Scientist: The target is a DUF1559 domain-containing protein from Roseimicrobium, possibly just one domain of it: MRQAAERREVAQGISNCRQIIVAMRIYSADGRGTYVDDHRMGEDLSKPKTANEALRVLFQQGISNNEAIFGCPHSPFVPDGNIGVAPDFKDALTPGENHWILTIGLSDSNSGSTPLVYENAAVARWNPKWNADAKLKPVPGRTWTKGIIIGMNDSSVALQKLATPEGSEVPLKELGKGENLFTQHEDFDVLDVARKAD

The starting binder is a nanobody, numbered sequentially along its chain rather than by an antibody scheme: QVQLQESGGGLVQAGGSLRLSCAASRSIYFPYRRNWYRQPPGMQRELVATIGIRGFTDYADSVKGRFTISRDRARNTVYLQMNSLKPEDTGVYYCNAEKFDLSQLELEEYWGQGTQVTVSS

Predicted structure:
């Protein structure tokens, strides 16, 4: 029963992640292939500072009206369902309301095997590290019993194994060449979640 | 459901201008591509202009430099400014919107009823 519950919870997380990636690909299909980290609306040239700010554009553009997909079971980051009103949707993904972090600088024409959207990490940079000591606990960087959900540029989403079963800062398990899903590519930057102020 | 309504068509002499409008029935975002198509007499409907959700535009070669698509997000309306009109621009002009339903993973299309544009020589 508990293993069956976790499998259903992982499936929900995978579904949420896939929906976010599909929404991001809808956004990218509109001319230049770039994702939500590349805001070109209006004359503001500032780049988003958090995954929350970047992803809010999906509500502002009407691609999503469902904040719940930005959550995940056992996350400390819980969307409240209130996205606010057009045109800004200021209440969408306020600090603490988004579980997912993003690769910065990708386009939909980059390699399909590049990680794009994944679960928030204890170390939120390229080759992220998760807290495998916090399995299923609602704390930042927590993992599942068997890994962490990673969504790829080609829209595939799967649970990926960590390098070790324990540790406070553990990367993904290596592939057969001494590299993992992240390190097999050139380095990109990662856009972290916005946390509530302490 | 979204309903689209075109306006601004009419009779104009060659070299003239018209501005078509396409208002959507809902007052919130129209999230996807907004398109103008036209159907010349006795011919198939053809794409004329596109504006995407991010504001990038594309045009058929036959209208580049003469037609401009634009969007007013506050009014939920898309425009087609048609300058230097030619008799071959004659036809019924339709606005179209492509909406992706993320919850159903389906692409939906919405069409207006059309507005007649007639360009006399």
């Amino acid at each position: 029963m508990r293993q069956a519950a976790e499998r259903r919870e992982v499936a929900q997380g995978i579904s949420n992640c896939r929906q976010i990636i599909v929404a991001m690909r809808i956004y990218s299909a509109d001319g230049r292939g770039t994702y939500v980290d590349d805001h070109r609306m209006g004359e503001d040239l500032s780049k988003p500072k958090t995954a929350n700010e970047a992803l809010r554009v999906l509500f502002q553009q009407g691609i999503s009206n469902n904040e719940a997909i930005f959550g995940c079971p056992h996350s400390p980051f819980v969307p409240d369902g209130n996205i606010g009103v057009a045109p800004d949707f200021k209440d969408a993904l306020t600090p603490g309301e988004n579980h997912w972090i993003l690769t910065i600088g990708l386009s939909d024409s980059n390699s399909g095997s590049t990680p794009l959207v994944y679960e928030n990490a204890a170390v939120a940079r390229w080759n992220p590290k998760w807290n495998a000591d916090a399995k299923l606990k609602p704390v930042p960087g927590r993992t599942w019993t068997k890994g962490i959900i990673i969504g790829m540029n080609d829209s595939s989403v799967a649970l990926q194994k960590l390098a070790t079963p324990e540790g406070s800062e553990v990367p993904l398990k290596e592939l057969g060449k001494g590299e993992n899903l992240f390190t097999q590519h050139e380095d990109f930057d990662v856009l972290d979640v916005a946390r509530k102020a302490d | 459901q979204v309903q689209l309504q075109e306006s601004g068509g009419g009779l104009v002499q060659a070299g003239g201008s018209l501005r078509l409008s396409c208002a959507a029935s809902r007052s919130i975002y129209f999230p996807y591509r907004r398109n103008w198509y036209r159907q010349p007499p006795g011919m198939q409907r053809e794409l004329v202009a596109t504006i995407g959700i991010r504001g990038f535009t594309d045009y058929a070669d036959s209208v580049k430099g003469r037609f401009t698509i634009s969007r007013d997000r506050a009014r939920n309306t898309v425009y087609l400014q048609m300058n230097s009109l030619k008799p071959e621009d004659t036809g019924v002009y339709y606005c179209n919107a492509e909406k992706f339903d993320l919850s159903q993973l389906e692409l939906e299309e919405y069409w207006g009823q059309g507005t007649q544009v007639t360009v006399s020589s």

How does it sit on the target?

Colleague: The prediction finds no dependable placement for it. All structures and outcomes here are computed, with no lab measurement behind them.

Scientist: Is the P31F variant, in CDR1, expected to keep, gain or lose binding?

Colleague: It is likely to gain. The binder now settles into a defined position, although F31 only grazes target G62. So little contact hardly explains the gain; removing proline's backbone constraint may let the loop fit better. P31F is carried forward as the best design so far.

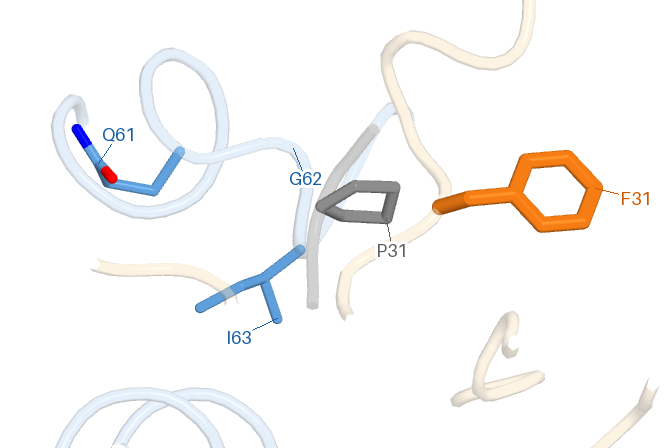
P31F near target Q61, G62 and I63, with the old side chain gray, the new one orange and target residues blue. These views use one predicted model apiece and draw its polar contacts as dashes; the description keeps to bonds found in a majority of the models.

Scientist: Does F30R, next door, weaken the interaction?

Colleague: Yes, it is predicted to. Binder F30 lies against target G62, S64, N65 and F89, and with arginine the binder has no reliable placement. A flexible, charged chain probably substitutes poorly for a flat ring on this uncharged patch.

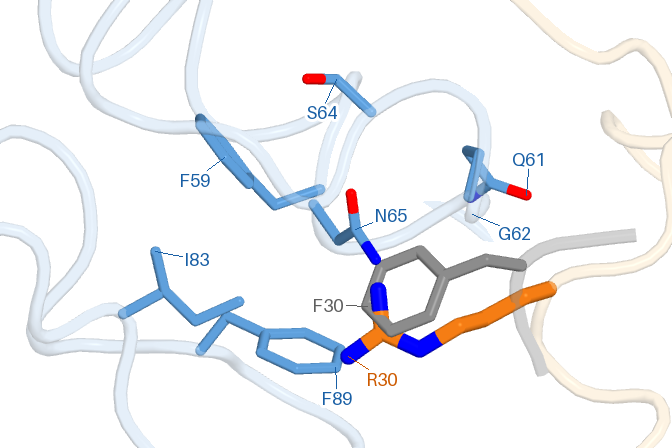
F30R with target F59, Q61, G62, S64, N65, I83 and F89.

Scientist: Would you class binding with F56L, in CDR2, as increased, decreased or unchanged?

Colleague: About unchanged, in the prediction. Binder F56 rests against target D30 and R32, while leucine just brushes D30. The ring's extra contact seems to add little, and the best design so far keeps F56.

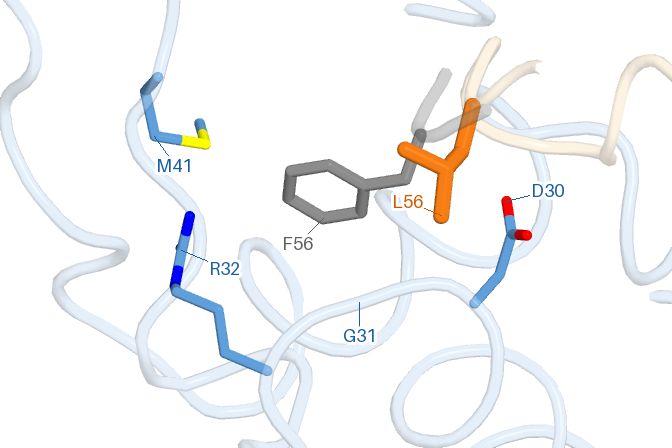
F56L with target D30, G31, R32 and M41.

Scientist: What does F56Y do to the strength of the complex?

Colleague: Nothing notable is predicted. Tyrosine contacts target D30 and G31 instead of D30 and R32, with no evident benefit from its hydroxyl. The position appears tolerant, and F56 stays.

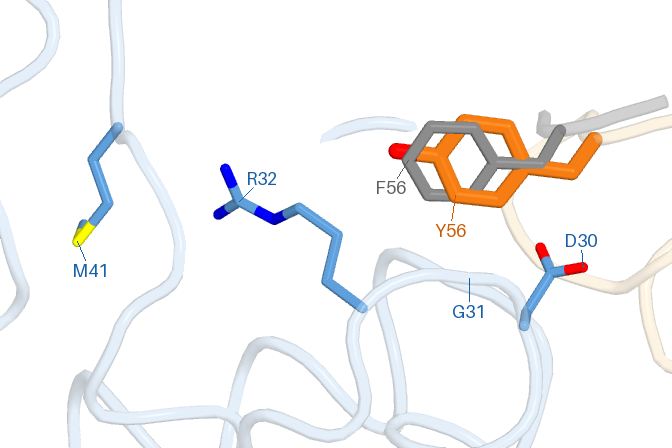
F56Y with target D30, G31, R32 and M41.

Scientist: Does Y29E, in CDR1, hurt or help binding?

Colleague: It is expected to hurt. Binder Y29 hydrogen-bonds to the backbone of target Q60 and nestles against Q60, G62, A86 and F89. With glutamate, the binding position becomes uncertain. It offers neither the ring nor the hydrogen-bond donor, and either loss could matter.

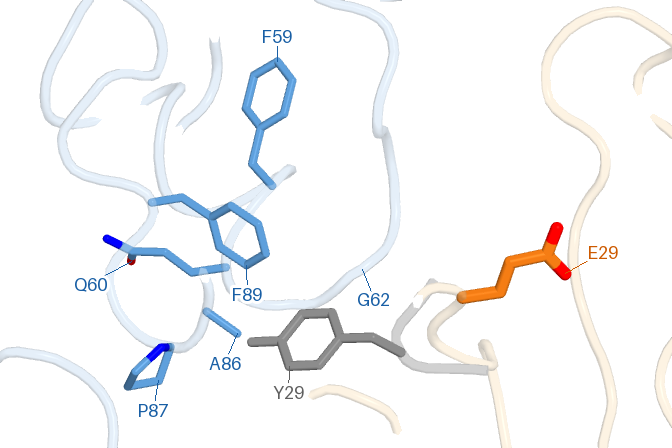
Y29E with target F59, Q60, G62, A86, P87 and F89.

Scientist: If we swap in F30W, does the binder hold on any differently?

Colleague: Not really; the modelled hold is much the same. Tryptophan covers target G62, S64, N65 and F89 just as phenylalanine does. The patch seems to accept a larger aromatic ring without rewarding it, so F30 remains.

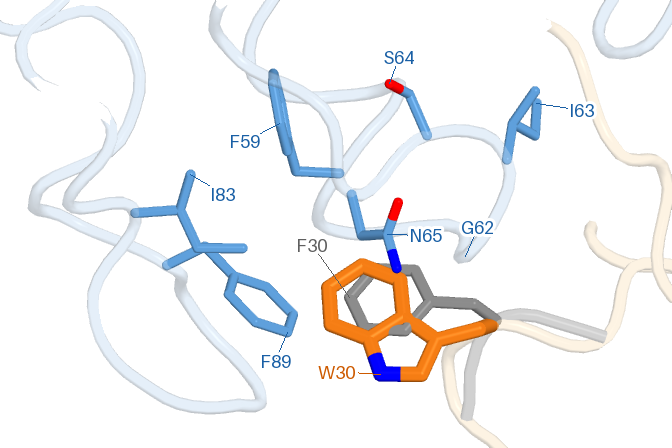
F30W with target F59, G62, I63, S64, N65, I83 and F89.

Scientist: Should the I53R variant, in CDR2, keep, gain or lose binding?

Colleague: It is likely to lose a great deal. Binder I53 fits against target D30, Q61, G62 and I63, and its backbone hydrogen-bonds to D30. Arginine leaves no trustworthy arrangement. Despite the nearby acid, this spot probably needs a compact hydrophobic side chain.

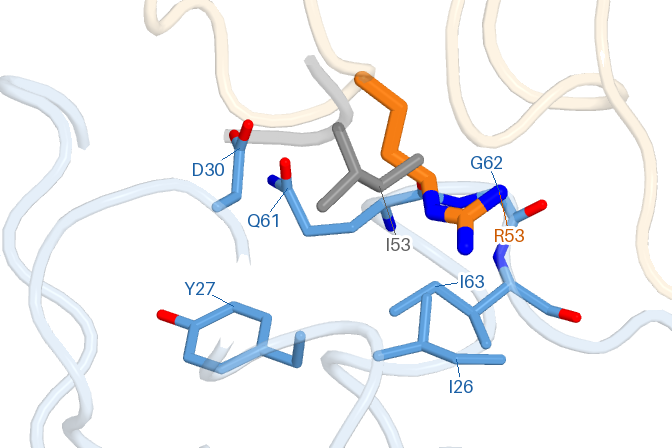
I53R, with the variant overlaid on the earlier design's pose, among target I26, Y27, D30, Q61, G62 and I63.

Scientist: Does the neighbouring edit G52H weaken the interaction?

Colleague: Yes, according to the prediction. Binder G52 makes only glancing contact with target D30, yet histidine leaves the docking unresolved. Its ring may crowd the site or alter the loop's shape; the contacts cannot tell us which.

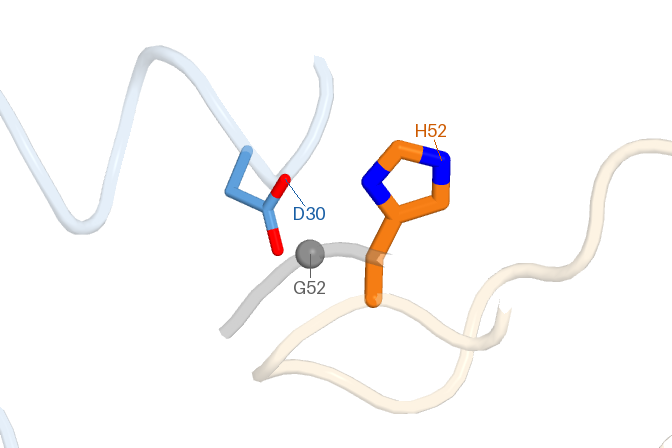
G52H beside target D30.

Scientist: Is binding increased, decreased or unchanged with L102Y, in CDR3?

Colleague: Sharply decreased, as modelled. Binder L102 sits against target helix residues V22 and A23, and against loop residue S64. With tyrosine, no convincing complex emerges. That small, largely nonpolar surface plausibly suits leucine better than a long ring with a polar tip.

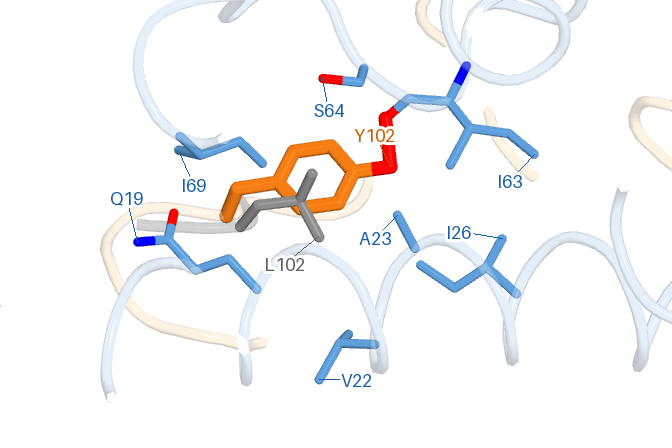
L102Y with target Q19, V22, A23, I26, I63, S64 and I69.

Scientist: What does R54K, in CDR2, do to the strength of the complex?

Colleague: It is predicted to weaken it. Binder R54 hydrogen-bonds to target Y27, lies along Y27, D30 and M41, and bonds to D30 through its backbone. With lysine, the placement is unreliable. Keeping the positive charge is apparently not enough, though the contacts don't establish why.

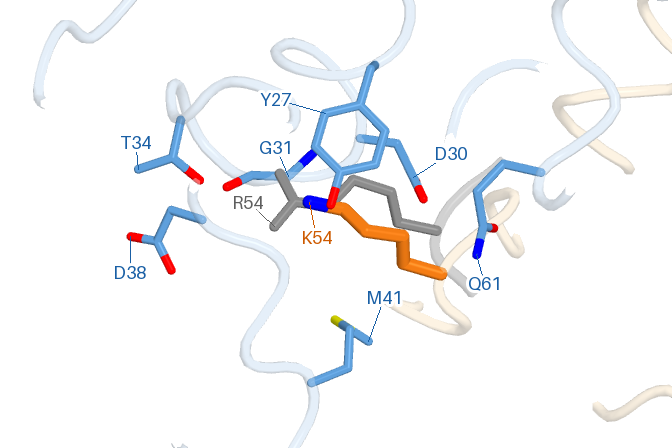
R54K with target Y27, D30, G31, T34, D38, M41 and Q61.

Scientist: Does G55R, one residue along, hurt or help?

Colleague: It is predicted to help greatly. Binder G55 skims target D30 and M41, and R55 only skims M41 and G42, but contacts shift elsewhere. Binder R33 gains a salt bridge with target D30, binder Y32 meets target G62, and binder I53 meets target Y27. Meanwhile, binder R54 gives up its packing and backbone bond with target D30, and binder L105 leaves target V22. The benefit probably comes from this resettling of the interface. G55R joins P31F in the best design so far.

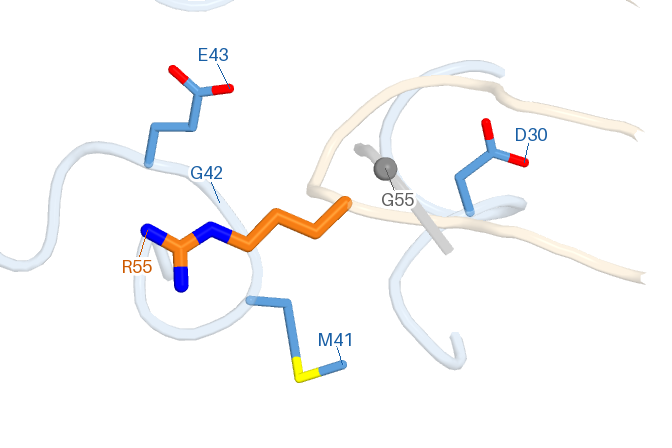
G55R with target D30, M41, G42 and E43.

Scientist: If we swap F30R into this updated design, does it hold on any differently?

Colleague: Yes, it is expected to lose much of its hold. Binder F30 still covers target G62, S64, N65 and F89, and arginine again leaves the binder without a clear position. G55R does not appear to compensate for the missing ring.

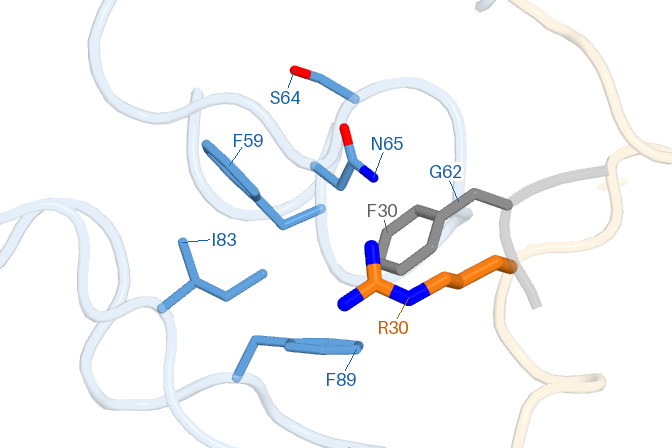
F30R with target F59, G62, S64, N65, I83 and F89.

Scientist: Is the F30S variant expected to keep, gain or lose binding?

Colleague: It is likely to lose heavily, with no dependable docking. Serine is probably too small to cover the stretch from target G62 to F89 that the ring touches. It is also uncharged, so charge alone cannot explain the losses here.

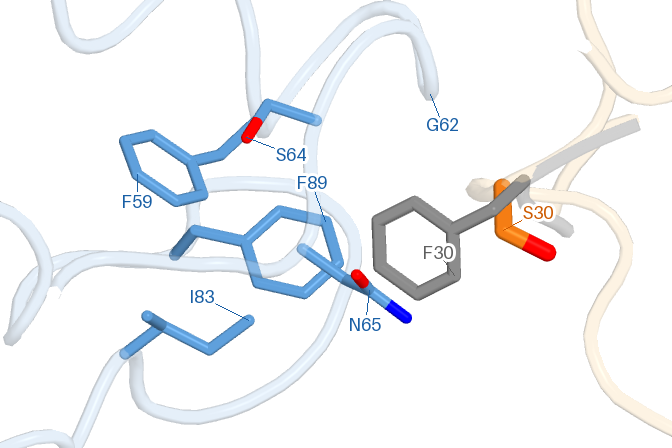
F30S with target F59, G62, S64, N65, I83 and F89.

Scientist: Does R54M weaken the interaction?

Colleague: No, the predicted interaction is essentially unaffected. In the best design so far, binder R54 hydrogen-bonds to the backbones of target Y27, T34 and D38 and the side chains of Y27 and T34, and packs against Y27 and G31. Methionine retains only the Y27 packing and a bond from its own backbone to target Q61. The side-chain bonds therefore look dispensable. Lysine's loss came before G55R, so the two edits aren't directly comparable. R54 stays.

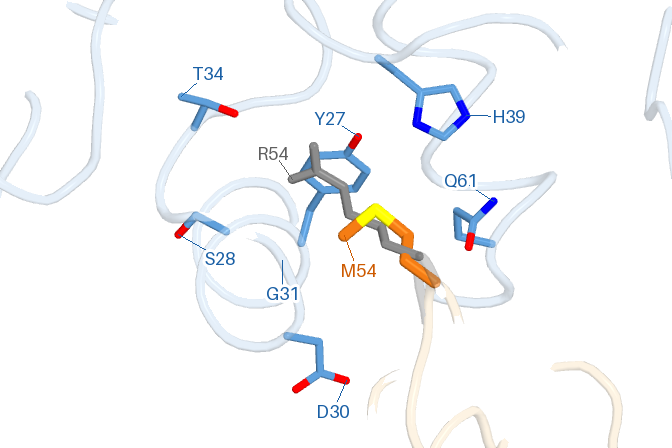
R54M with target Y27, S28, D30, G31, T34, H39 and Q61.

Scientist: How would you class binding with F30L: increased, decreased or unchanged?

Colleague: Greatly decreased, in the prediction. The ring's contacts with target G62, S64, N65 and F89 give way to an uncertain placement. Leucine is hydrophobic too, but only phenylalanine and tryptophan hold up here, which suggests the patch needs a broad, flat face.

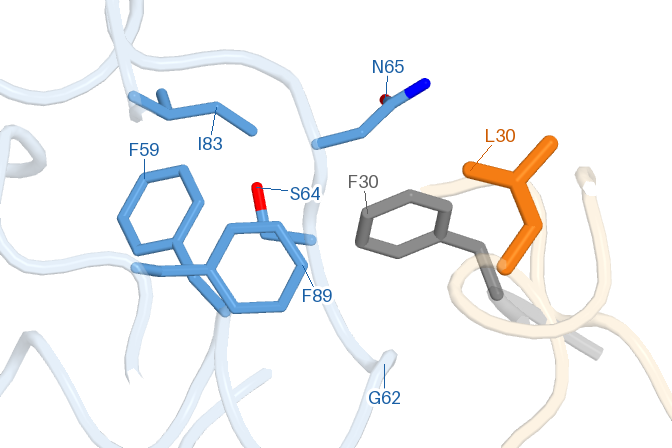
F30L with target F59, G62, S64, N65, I83 and F89.

Scientist: What does Y29F do to the strength of the complex?

Colleague: It is expected to weaken it severely, leaving no credible binding position. Phenylalanine keeps the ring that lies against target Q60, G62, A86 and F89, and removes only the hydroxyl. That points to the hydrogen bond with the Q60 backbone as important, consistent with the loss from glutamate.

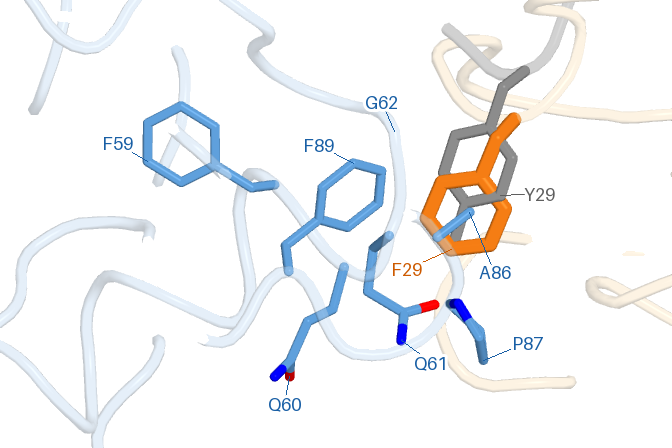
Y29F with target F59, Q60, Q61, G62, A86, P87 and F89.

Scientist: Does R33Y, in CDR1, hurt or help?

Colleague: It is predicted to hurt badly. Binder R33 forms a salt bridge with target D30, and with tyrosine the complex is poorly defined. Losing that charge pairing is the likely cause, though the ring may also fit poorly.

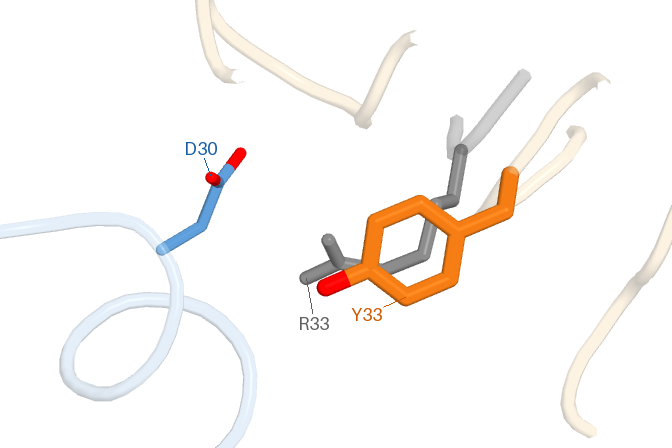
R33Y beside target D30.

Scientist: Which design comes out best overall?

Colleague: P31F+G55R, with a confidently modelled interface and far better predicted binding than the start: QVQLQESGGGLVQAGGSLRLSCAASRSIYFFYRRNWYRQPPGMQRELVATIGIRRFTDYADSVKGRFTISRDRARNTVYLQMNSLKPEDTGVYYCNAEKFDLSQLELEEYWGQGTQVTVSS

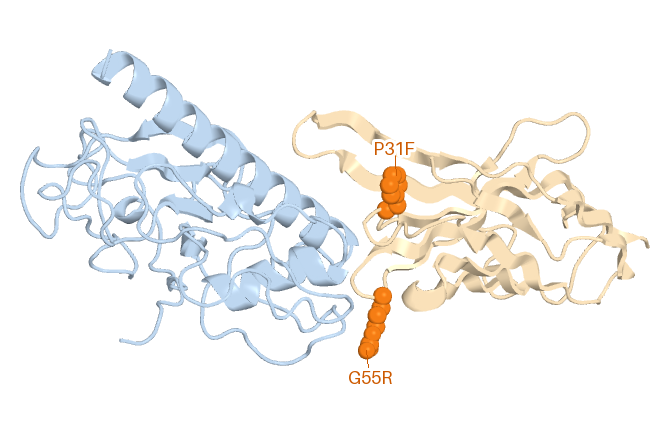
The whole final complex, with the target pale blue, the binder pale orange and the side chains that differ from the start as orange spheres.

Scientist: What does this target want from a binder?

Colleague: The predictions favor aromatic rings against the target surface around G62 and F89: tyrosine at binder 29, whose hydroxyl can bond to the target Q60 backbone, and phenylalanine or tryptophan at binder 30. Around target D30, they favor arginine at binder 33 for the salt bridge, compact hydrophobic isoleucine at 53 and glycine at 52. Leucine at binder 102 suits the target helix at V22 and A23. Binder Y32 and F100 also cover target I26, and framework R73 bonds to the target Q61 backbone, though none of these three is varied.

Binder F31 and R55 are favored despite little direct contact, probably because they influence how the loops sit. Binder 56 tolerates leucine or tyrosine, and 54 tolerates methionine with R55 present. The edits to avoid are those that remove the hydroxyl at binder 29, the ring at 30 or the charge at 33, along with histidine at 52, arginine at 53, tyrosine at 102 and, at least before G55R, lysine at 54.